# Antibody Fv variants against a SnoaL-like domain-containing protein

The target is a SnoaL-like domain-containing protein from Pseudomonadota.

Target sequence: MNSSSKELYTEQIRTYLAALERGDVGAICALFTPDAQIFSPFLGWMKPAPFFAKVNAASGKSTITPIDICVSATGAPRATGYFIYDWGLKDGSAVRFECVDVFEFDENAIIERMIIVYDTYPIRSTVGDKYA

Starting Fv, with each chain numbered sequentially: VH: EVQLVQSGAEVKKPGSSVKVSCKASGGSFSYYRFSWVRQAPGQGLEWMGVILPLFDTTNYAQKFQGRVTITADESTSTAYMELSSLRSEDTAVYYCARAAIDSFYLDYWGQGTLVTVSS VL: NFMLTQPHSVSESPGKTVTISCTRSSGSITEFDVQWYQQRPGSAPTTVIYENSKRPSGVPDRFSGSIDSSSNSASLTISGLKTEDEADYYCQSADRYKVIVVFGGGTKLTVL

Predicted complex (target, then binder):
């Protein structure tokens, strides 16, 4: 990966995190190819438009605290965004995630795949998965 | 105490629809998946589909795609399964079952609802 | 999509040990967790094993679950069989990427 690609991927991820914090579904979706794939631990594989529409519909006010953006050591068209997501829900409750999103890019630095990685513990029910 | 209480038995004619309810208590409804699983007389368990109320998302078994609709009402903590264009082979006990949002382990089951389709 | 195949029936005498297999048709059995449910006639299923080998509270330790990658299967083992263990047993897995649930065909356990 050359330095021009590193700068492009970094700027795409910064733009993504800012749009996600605003809840701007249109701005978020503009960063993806139309047939991109997003993996969510809760929802499985989805295309961007339906995925972010579902997330937005469940969301209230959110805060994103970026920590770092890392680029592929192997030269792959891949980078990660590491951030704290204070996710506000429409019922007024909130959940805090420590997130790492893995982004894969096409030849034009448009996102064609995103894999969401986070600790699900803050959402987990206290019933059924430890000693049930 | 976690409980899933389903609506009562139904007798239906071929070509009609049935809607079965599943009222959940003893948990935060939105943070669970609710699956519908049926069992024809003398047969095994057959998964029909799932809803995650938090995101209002559903996934259906291919066999039932186009005939099944699964919904949820967060205000009443109730999941619903509607099956249309009923046939005699749809005669079964219909179960709802719950899993935590990050799991597919069905940890609690409703008591079952017998739906009989007779001509 | 994958399928889970179980023997149709198994039988064994009280006090003995039985093993019920659950073979995955494509992809690896280790990819997703396997649950085991017991169902008595007229009743809803109840869990005896979750997450491959864990027992819910109240399930006796004579019920055990295991995974064998070489045969691409899961197994439920019941030792010290009791007449009350006579039931149907289902294995279950899921594809978390497609968000689908898969049941095995079920095994009728007879305790003679």
């Amino acid at each position: 990966m050359n330095s021009s690609s590193k700068e492009l991927y970094t700027e795409q991820i910064r733009t993504y995190l800012a749009a996600l914090e605003r809840g701007d579904v249109g701005a978020i979706c503009a960063l993806f190819t139309p047939d991109a794939q997003i993996f969510s631990p809760f929802l499985g594989w989805m295309k961007p438009a339906p995925f972010f529409a579902k997330v937005n519909a469940a969301s209230g006010k959110s805060t994103i605290t970026p920590i770092d953006i890392c680029v592929s050591a192997t030269g792959a068209p891949r980078a990660t965004g590491y951030f704290i997501y204070d996710w506000g829900l429409k019922d007024g409750s909130a959940v805090r995630f420590e997130c790492v999103d893995v982004f894969e890019f096409d030849e034009n630095a448009i996102i064609e795949r995103m894999i969401i990685v986070y600790d699900t513990y803050p959402i987990r029910s206290t019933v059924g998965d430890k000693y049930a | 105490e976690v409980q899933l209480v389903q609506s009562g038995a139904e007798v239906k004619k071929p070509g009609s629809s049935v809607k079965v309810s599943c009222k959940a208590s003893g948990g935060s409804f939105s943070y669970y998946r609710f699956s519908w699983v049926r069992q024809a007389p003398g047969q095994g368990l057959e998964w029909m589909g799932v809803i995650l109320p938090l995101f209002d998302t559903t996934n259906y078994a291919q066999k039932f795609q186009g005939r099944v609709t699964i919904t949820a009402d967060e205000s009443t903590s109730t999941a619903y399964m509607e099956l249309s264009s009923l046939r005699s082979e749809d005669t079964a006990v219909y179960y709802c079952a719950r899993a935590a949002i990050d799991s597919f382990y069905l940890d609690y089951w409703g008591q079952g609802t017998l739906v009989t389709v007779s001509s | 999509n994958f399928m889970l195949t179980q023997p149709h029936s198994v039988s064994e005498s009280p006090g003995k040990t039985v093993t019920i297999s659950c073979t995955r048709s494509s992809g690896s059995i280790t990819e997703f967790d396997v649950q085991w449910y017991q169902q008595r006639p007229g009743s809803a299923p109840t869990t005896v094993i979750y997450e491959n080998s864990k027992r819910p509270s109240g399930v006796p330790d004579r019920f055990s679950g295991s995974i064998d990658s070489s045969s691409n299967s899961a197994s439920l083992t019941i030792s010290g069989l009791k007449t009350e263990d006579e039931a149907d047993y289902y294995c279950q897995s899921a594809d978390r990427y497609k968000v689908i649930v898969v049941f095995g065909g079920g095994t009728k356990l007879t305790v003679l």

All structures and binding outcomes here are computational predictions, and none comes from an experiment.

## Heavy Y31R and heavy R98K

Together, heavy Y31R and R98K are predicted to leave binding about the same. In CDR-H1, heavy Y31 rests against target L89 and I123, and arginine trades that packing for a hydrogen bond to target S93. Heavy position 98, in CDR-H3, has no lasting target contact with either side chain.

Elsewhere, heavy L54 reaches target A58, and heavy F55 and D107 gain backbone hydrogen bonds to target K54 and K130, respectively. Light Y97 loses its backbone bond to target W45. The gains and losses may cancel, and the starting design remains the parent sequence.

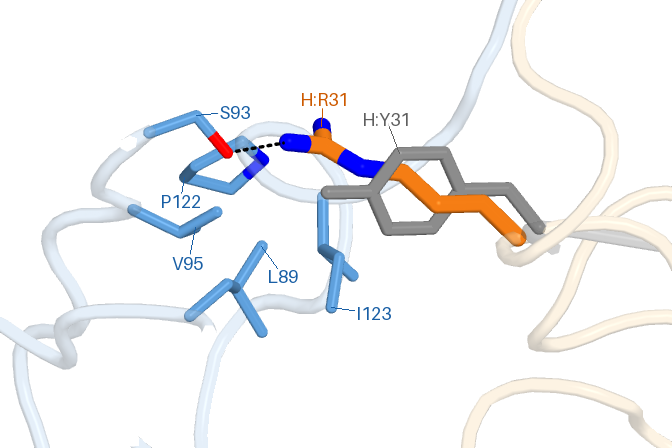
Heavy Y31R near target L89, S93 and I123, with the old side chain in gray, the new one in orange and target residues in blue. Throughout, dashed lines are the polar contacts of just the one model drawn; some don't hold up in repeat predictions, and the text doesn't count them.

## Heavy Y31F

Heavy Y31F makes no appreciable difference to predicted binding. Without its hydroxyl, the ring still lies against target L89 and I123 and also meets V95, while heavy L52 picks up target F42. Possibly offsetting this, heavy D102 loses its packing and salt bridge with target R124, and light Y97 loses its backbone bond to target W45. The change is not kept.

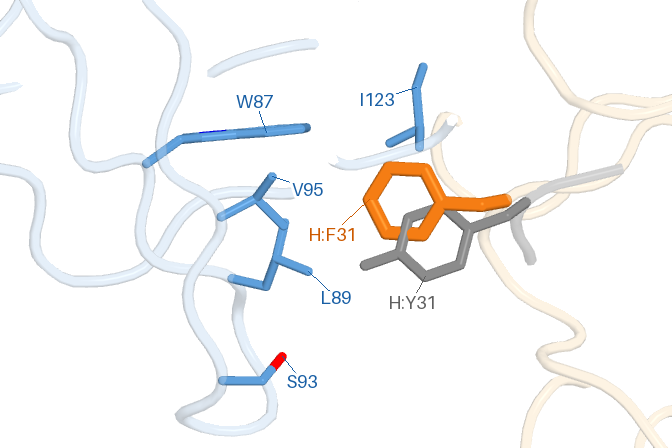
Heavy Y31F beside target L89, V95 and I123.

## Light Y50H

With the framework change light Y50H, binding is predicted to hold steady. Tyrosine hydrogen-bonds to the backbone of target K130, whereas the shorter histidine leans on target Y131. One contact appears to substitute for the other, and the parent sequence keeps tyrosine.

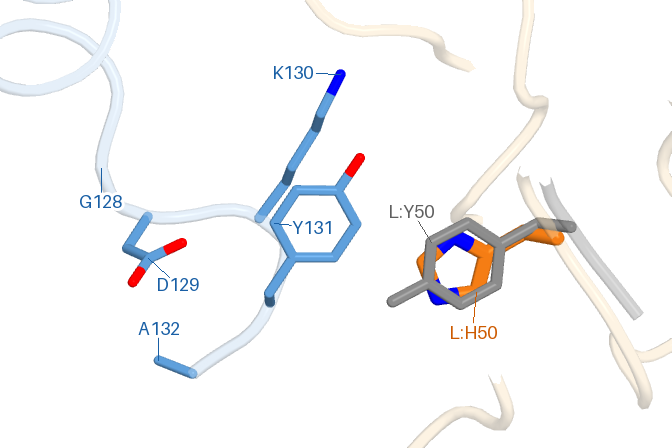
Light Y50H with the target segment from G128 to A132.

## Heavy L54R

Heavy L54R is predicted to impair binding severely. This CDR-H2 leucine sits against target W87 in the parent sequence. The mutant cannot be placed reliably on the target, so its contacts are unknown. A long, charged side chain probably suits this hydrophobic spot poorly, since burying a charge costs favorable interactions with water. Leucine stays.

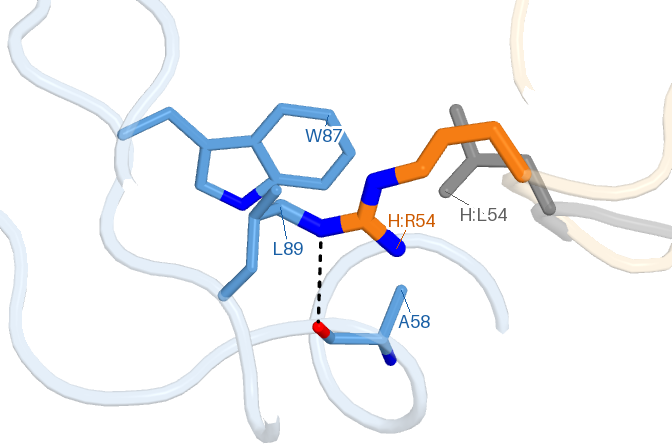
Heavy L54R with target A58, W87 and L89.

## Heavy S30K

The heavy S30K change is predicted to improve binding. Serine at this CDR-H1 position makes no consistent target contact, but lysine forms a salt bridge with D91 in a target loop. Its length and positive charge seem to add an interaction without sacrificing an existing one. This mutant becomes the parent sequence.

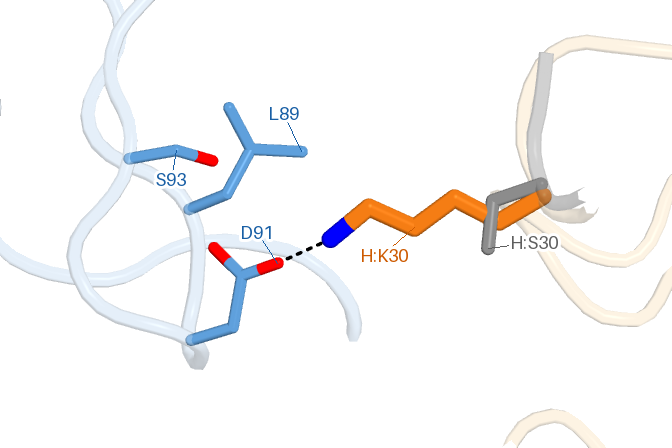
Heavy S30K near target L89, D91 and S93.

## Heavy F55W and heavy D56S

Combining heavy F55W and D56S in CDR-H2 is predicted to impair binding greatly. Heavy F55 nestles among target F42, L43, V55, A58 and W87, and heavy D56 makes a backbone hydrogen bond to target K54. No dependable bound arrangement emerges for the mutant. Tryptophan may be too large for the hydrophobic pocket, although its effect cannot be separated from that of the serine. Neither change is kept.

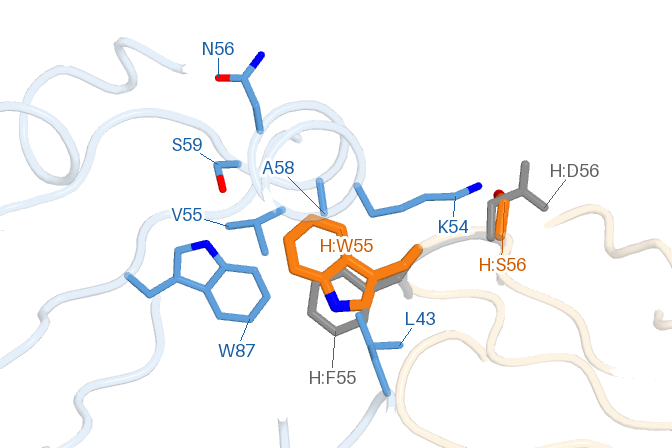
Heavy F55W and D56S laid onto the parent sequence's pose, near target L43, K54, V55, A58 and W87.

## Heavy I101Q

For heavy I101Q, the prediction is a large impairment of binding. The CDR-H3 isoleucine touches target F42 and I123, both nonpolar, while the mutant's position on the target is uncertain. Glutamine's amide would probably find few hydrogen-bond partners between those side chains. The parent sequence retains isoleucine.

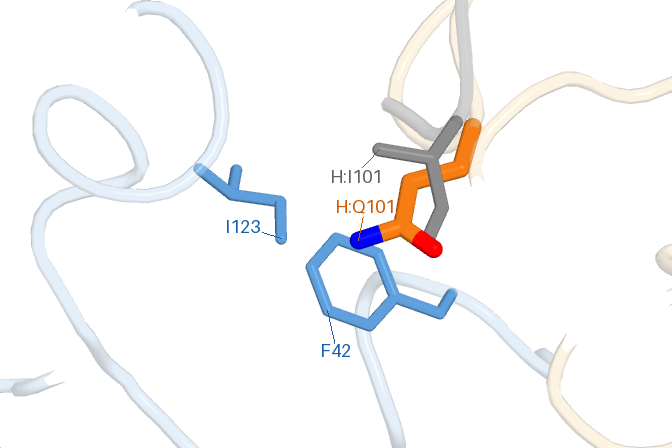
Heavy I101Q superimposed on the parent sequence's pose, with target F42 and I123.

## Heavy I101F and heavy D102E

Heavy I101F with D102E is predicted to impair binding sharply. In the parent sequence, heavy I101 contacts target F42 and I123, while heavy D102 touches and hydrogen-bonds to target T120 and pairs with the charge of R124. The mutant yields no trustworthy complex. Both changes preserve general chemistry while adding size, which suggests limited room around this part of CDR-H3, but either could be responsible. Both are dropped.

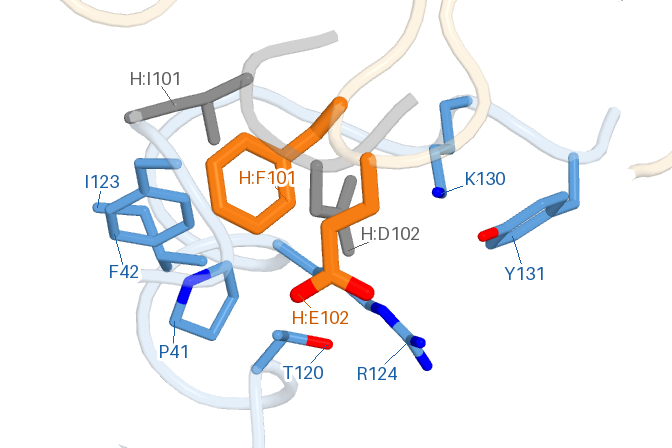
Heavy I101F and D102E laid onto the parent sequence's pose, among target F42, T120, I123 and R124.

## Heavy T57F and heavy A100Y

As a pair, heavy T57F and A100Y are predicted to improve binding. In CDR-H2, threonine contacts target L43 and K54, whereas phenylalanine covers the nonpolar strand residues L43 and M46. In CDR-H3, alanine has no stable contact, but tyrosine extends to target R124 and Y131.

Packing also appears between heavy K30 and target L89, heavy Y31 and target V95, and heavy L52 and target F42, while heavy F55 loses target V55. The rings plausibly bury more surface, though neither can be credited alone. Both enter the parent sequence.

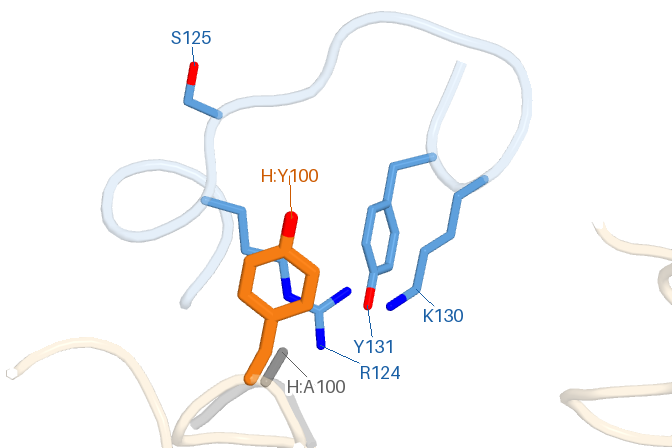
Heavy A100Y with target R124, S125, K130 and Y131.

## Heavy D56W

Heavy D56W is predicted to impair binding. The backbone hydrogen bond from this CDR-H2 position to target K54 survives, but the large ring gains no contact. Meanwhile, heavy L54 loses its packing against target L89, and heavy E74 comes close to target D91, bringing negative charges together. The cost may therefore be indirect, arising from a shift in the surrounding interface. Aspartate is retained.

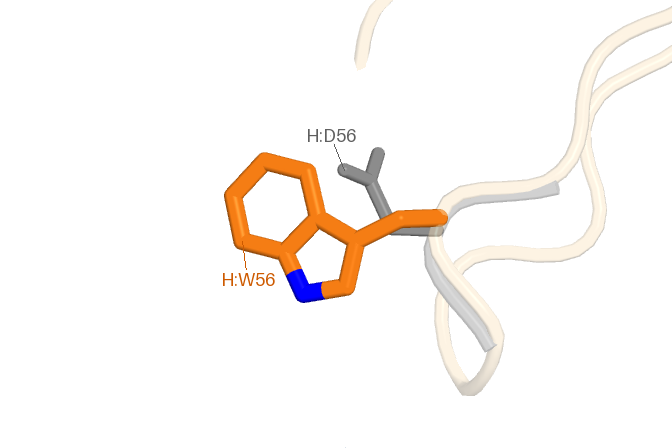
Heavy D56W, with no target residue close enough to be drawn.

## Heavy F57L and heavy D102K

Making heavy F57L and D102K together is predicted to impair binding heavily. In the parent sequence, heavy F57 covers target L43 and M46. Heavy D102 contacts target F42, hydrogen-bonds to T120 and forms a salt bridge with R124. How the mutant would dock is unresolved. Lysine could repel target R124, and leucine may cover less of the strand, but their effects are not separated. The parent sequence stands.

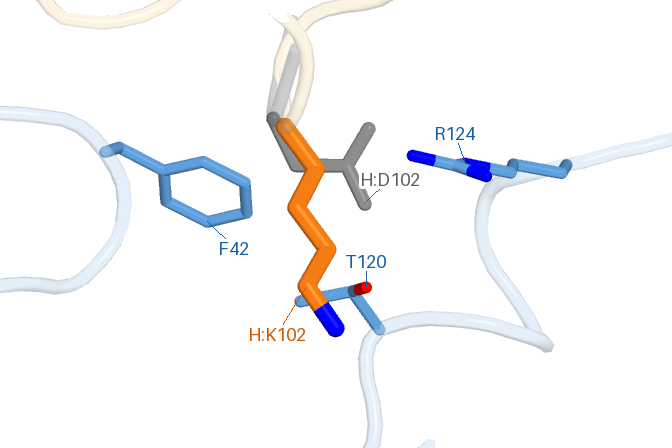
Heavy D102K overlaid on the parent sequence's pose, with target F42, T120 and R124.

## Light R55Q

Predicted binding is essentially unchanged by light R55Q. Neither arginine nor glutamine at this CDR-L2 position keeps contact with the target, which likely explains why removing the charge matters little. The change is not carried forward.

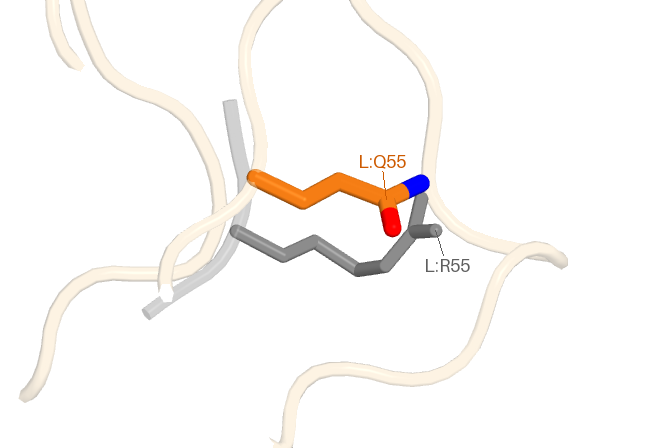
Light R55Q, with no target residue near enough to appear.

## Heavy L52V

Heavy L52V is predicted to improve binding substantially. In CDR-H2, leucine contacts target F42, while the shorter, beta-branched valine meets L43. Heavy R33 gains a hydrogen bond to the backbone of target P41, heavy D102 also touches P41, and heavy F55 regains target V55. In exchange, heavy Y31 and L54 lose target L89, and heavy D102 loses its hydrogen bond to target T120.

A smaller side chain may let the target's P41–F42 loop settle more snugly, although these mixed contacts do not fully explain the size of the gain. This mutant becomes the parent sequence.

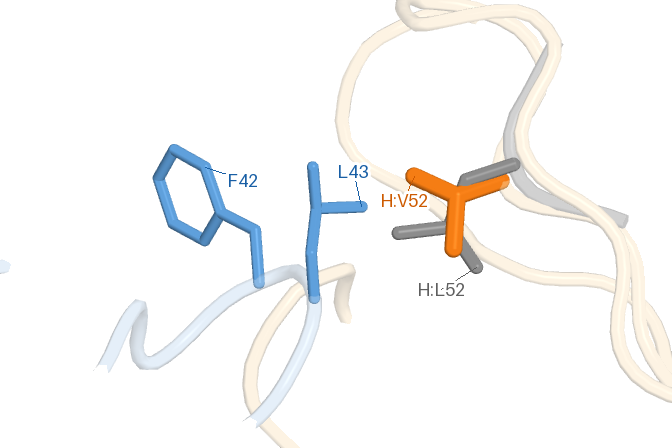
Heavy L52V beside target F42 and L43.

## Light Y97W

The light Y97W change in CDR-L3 is predicted to impair binding. Both aromatic residues lie against target F39 and W45 and share the same backbone-to-backbone hydrogen bond with W45. The contacts do not account for the difference, and the parent sequence keeps tyrosine.

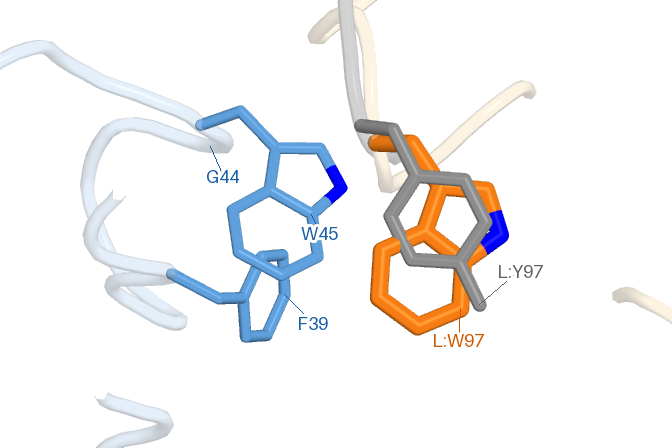
Light Y97W with target F39, G44 and W45.

## Heavy S30K, L52V, T57F and A100Y combined

The best design in the series carries heavy S30K, L52V, T57F and A100Y, with the light chain unchanged. It is predicted to bind far better than the starting Fv, and its interface is modelled with confidence.

Final sequence: VH: EVQLVQSGAEVKKPGSSVKVSCKASGGSFKYYRFSWVRQAPGQGLEWMGVIVPLFDFTNYAQKFQGRVTITADESTSTAYMELSSLRSEDTAVYYCARAYIDSFYLDYWGQGTLVTVSS VL: NFMLTQPHSVSESPGKTVTISCTRSSGSITEFDVQWYQQRPGSAPTTVIYENSKRPSGVPDRFSGSIDSSSNSASLTISGLKTEDEADYYCQSADRYKVIVVFGGGTKLTVL

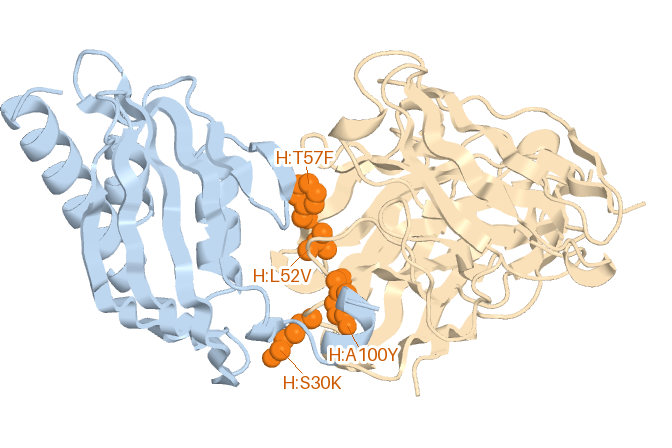
The whole final complex, with the target in pale blue, the binder in pale orange and the side chains that differ from the start as orange spheres.

## What the predictions favor for this target

The predictions favor closely fitted hydrophobic side chains around target F42, L43 and W87. Heavy F55 occupies the pocket, supported by heavy L54 on target W87 and heavy I101 on target F42. At heavy position 52, compact valine is much preferred to leucine. Aromatic residues extend the interface, with heavy F57 on target L43, M46 and K54 and heavy Y100 on target R124, though their benefit is seen only as a pair. At light position 97, tyrosine suits target F39 and W45 better than tryptophan does.

Complementary polar groups accompany this packing. Heavy K30 pairs with target D91, and heavy R33 bonds to the backbone of target P41 and F42. Heavy D102 pairs with target R124 and hydrogen-bonds to Y118, so a short acidic residue looks suitable there, although that position is never changed alone.

The predictions argue against charge at heavy 54, a polar amide at heavy 101 and tryptophan at heavy 56. Extra bulk at heavy 55, 101 or 102 and a positive charge at heavy 102 are also suspect, on the weaker evidence of paired changes. Heavy 31 and 98 and light 50 and 55 tolerate the changes tried, without a predicted gain.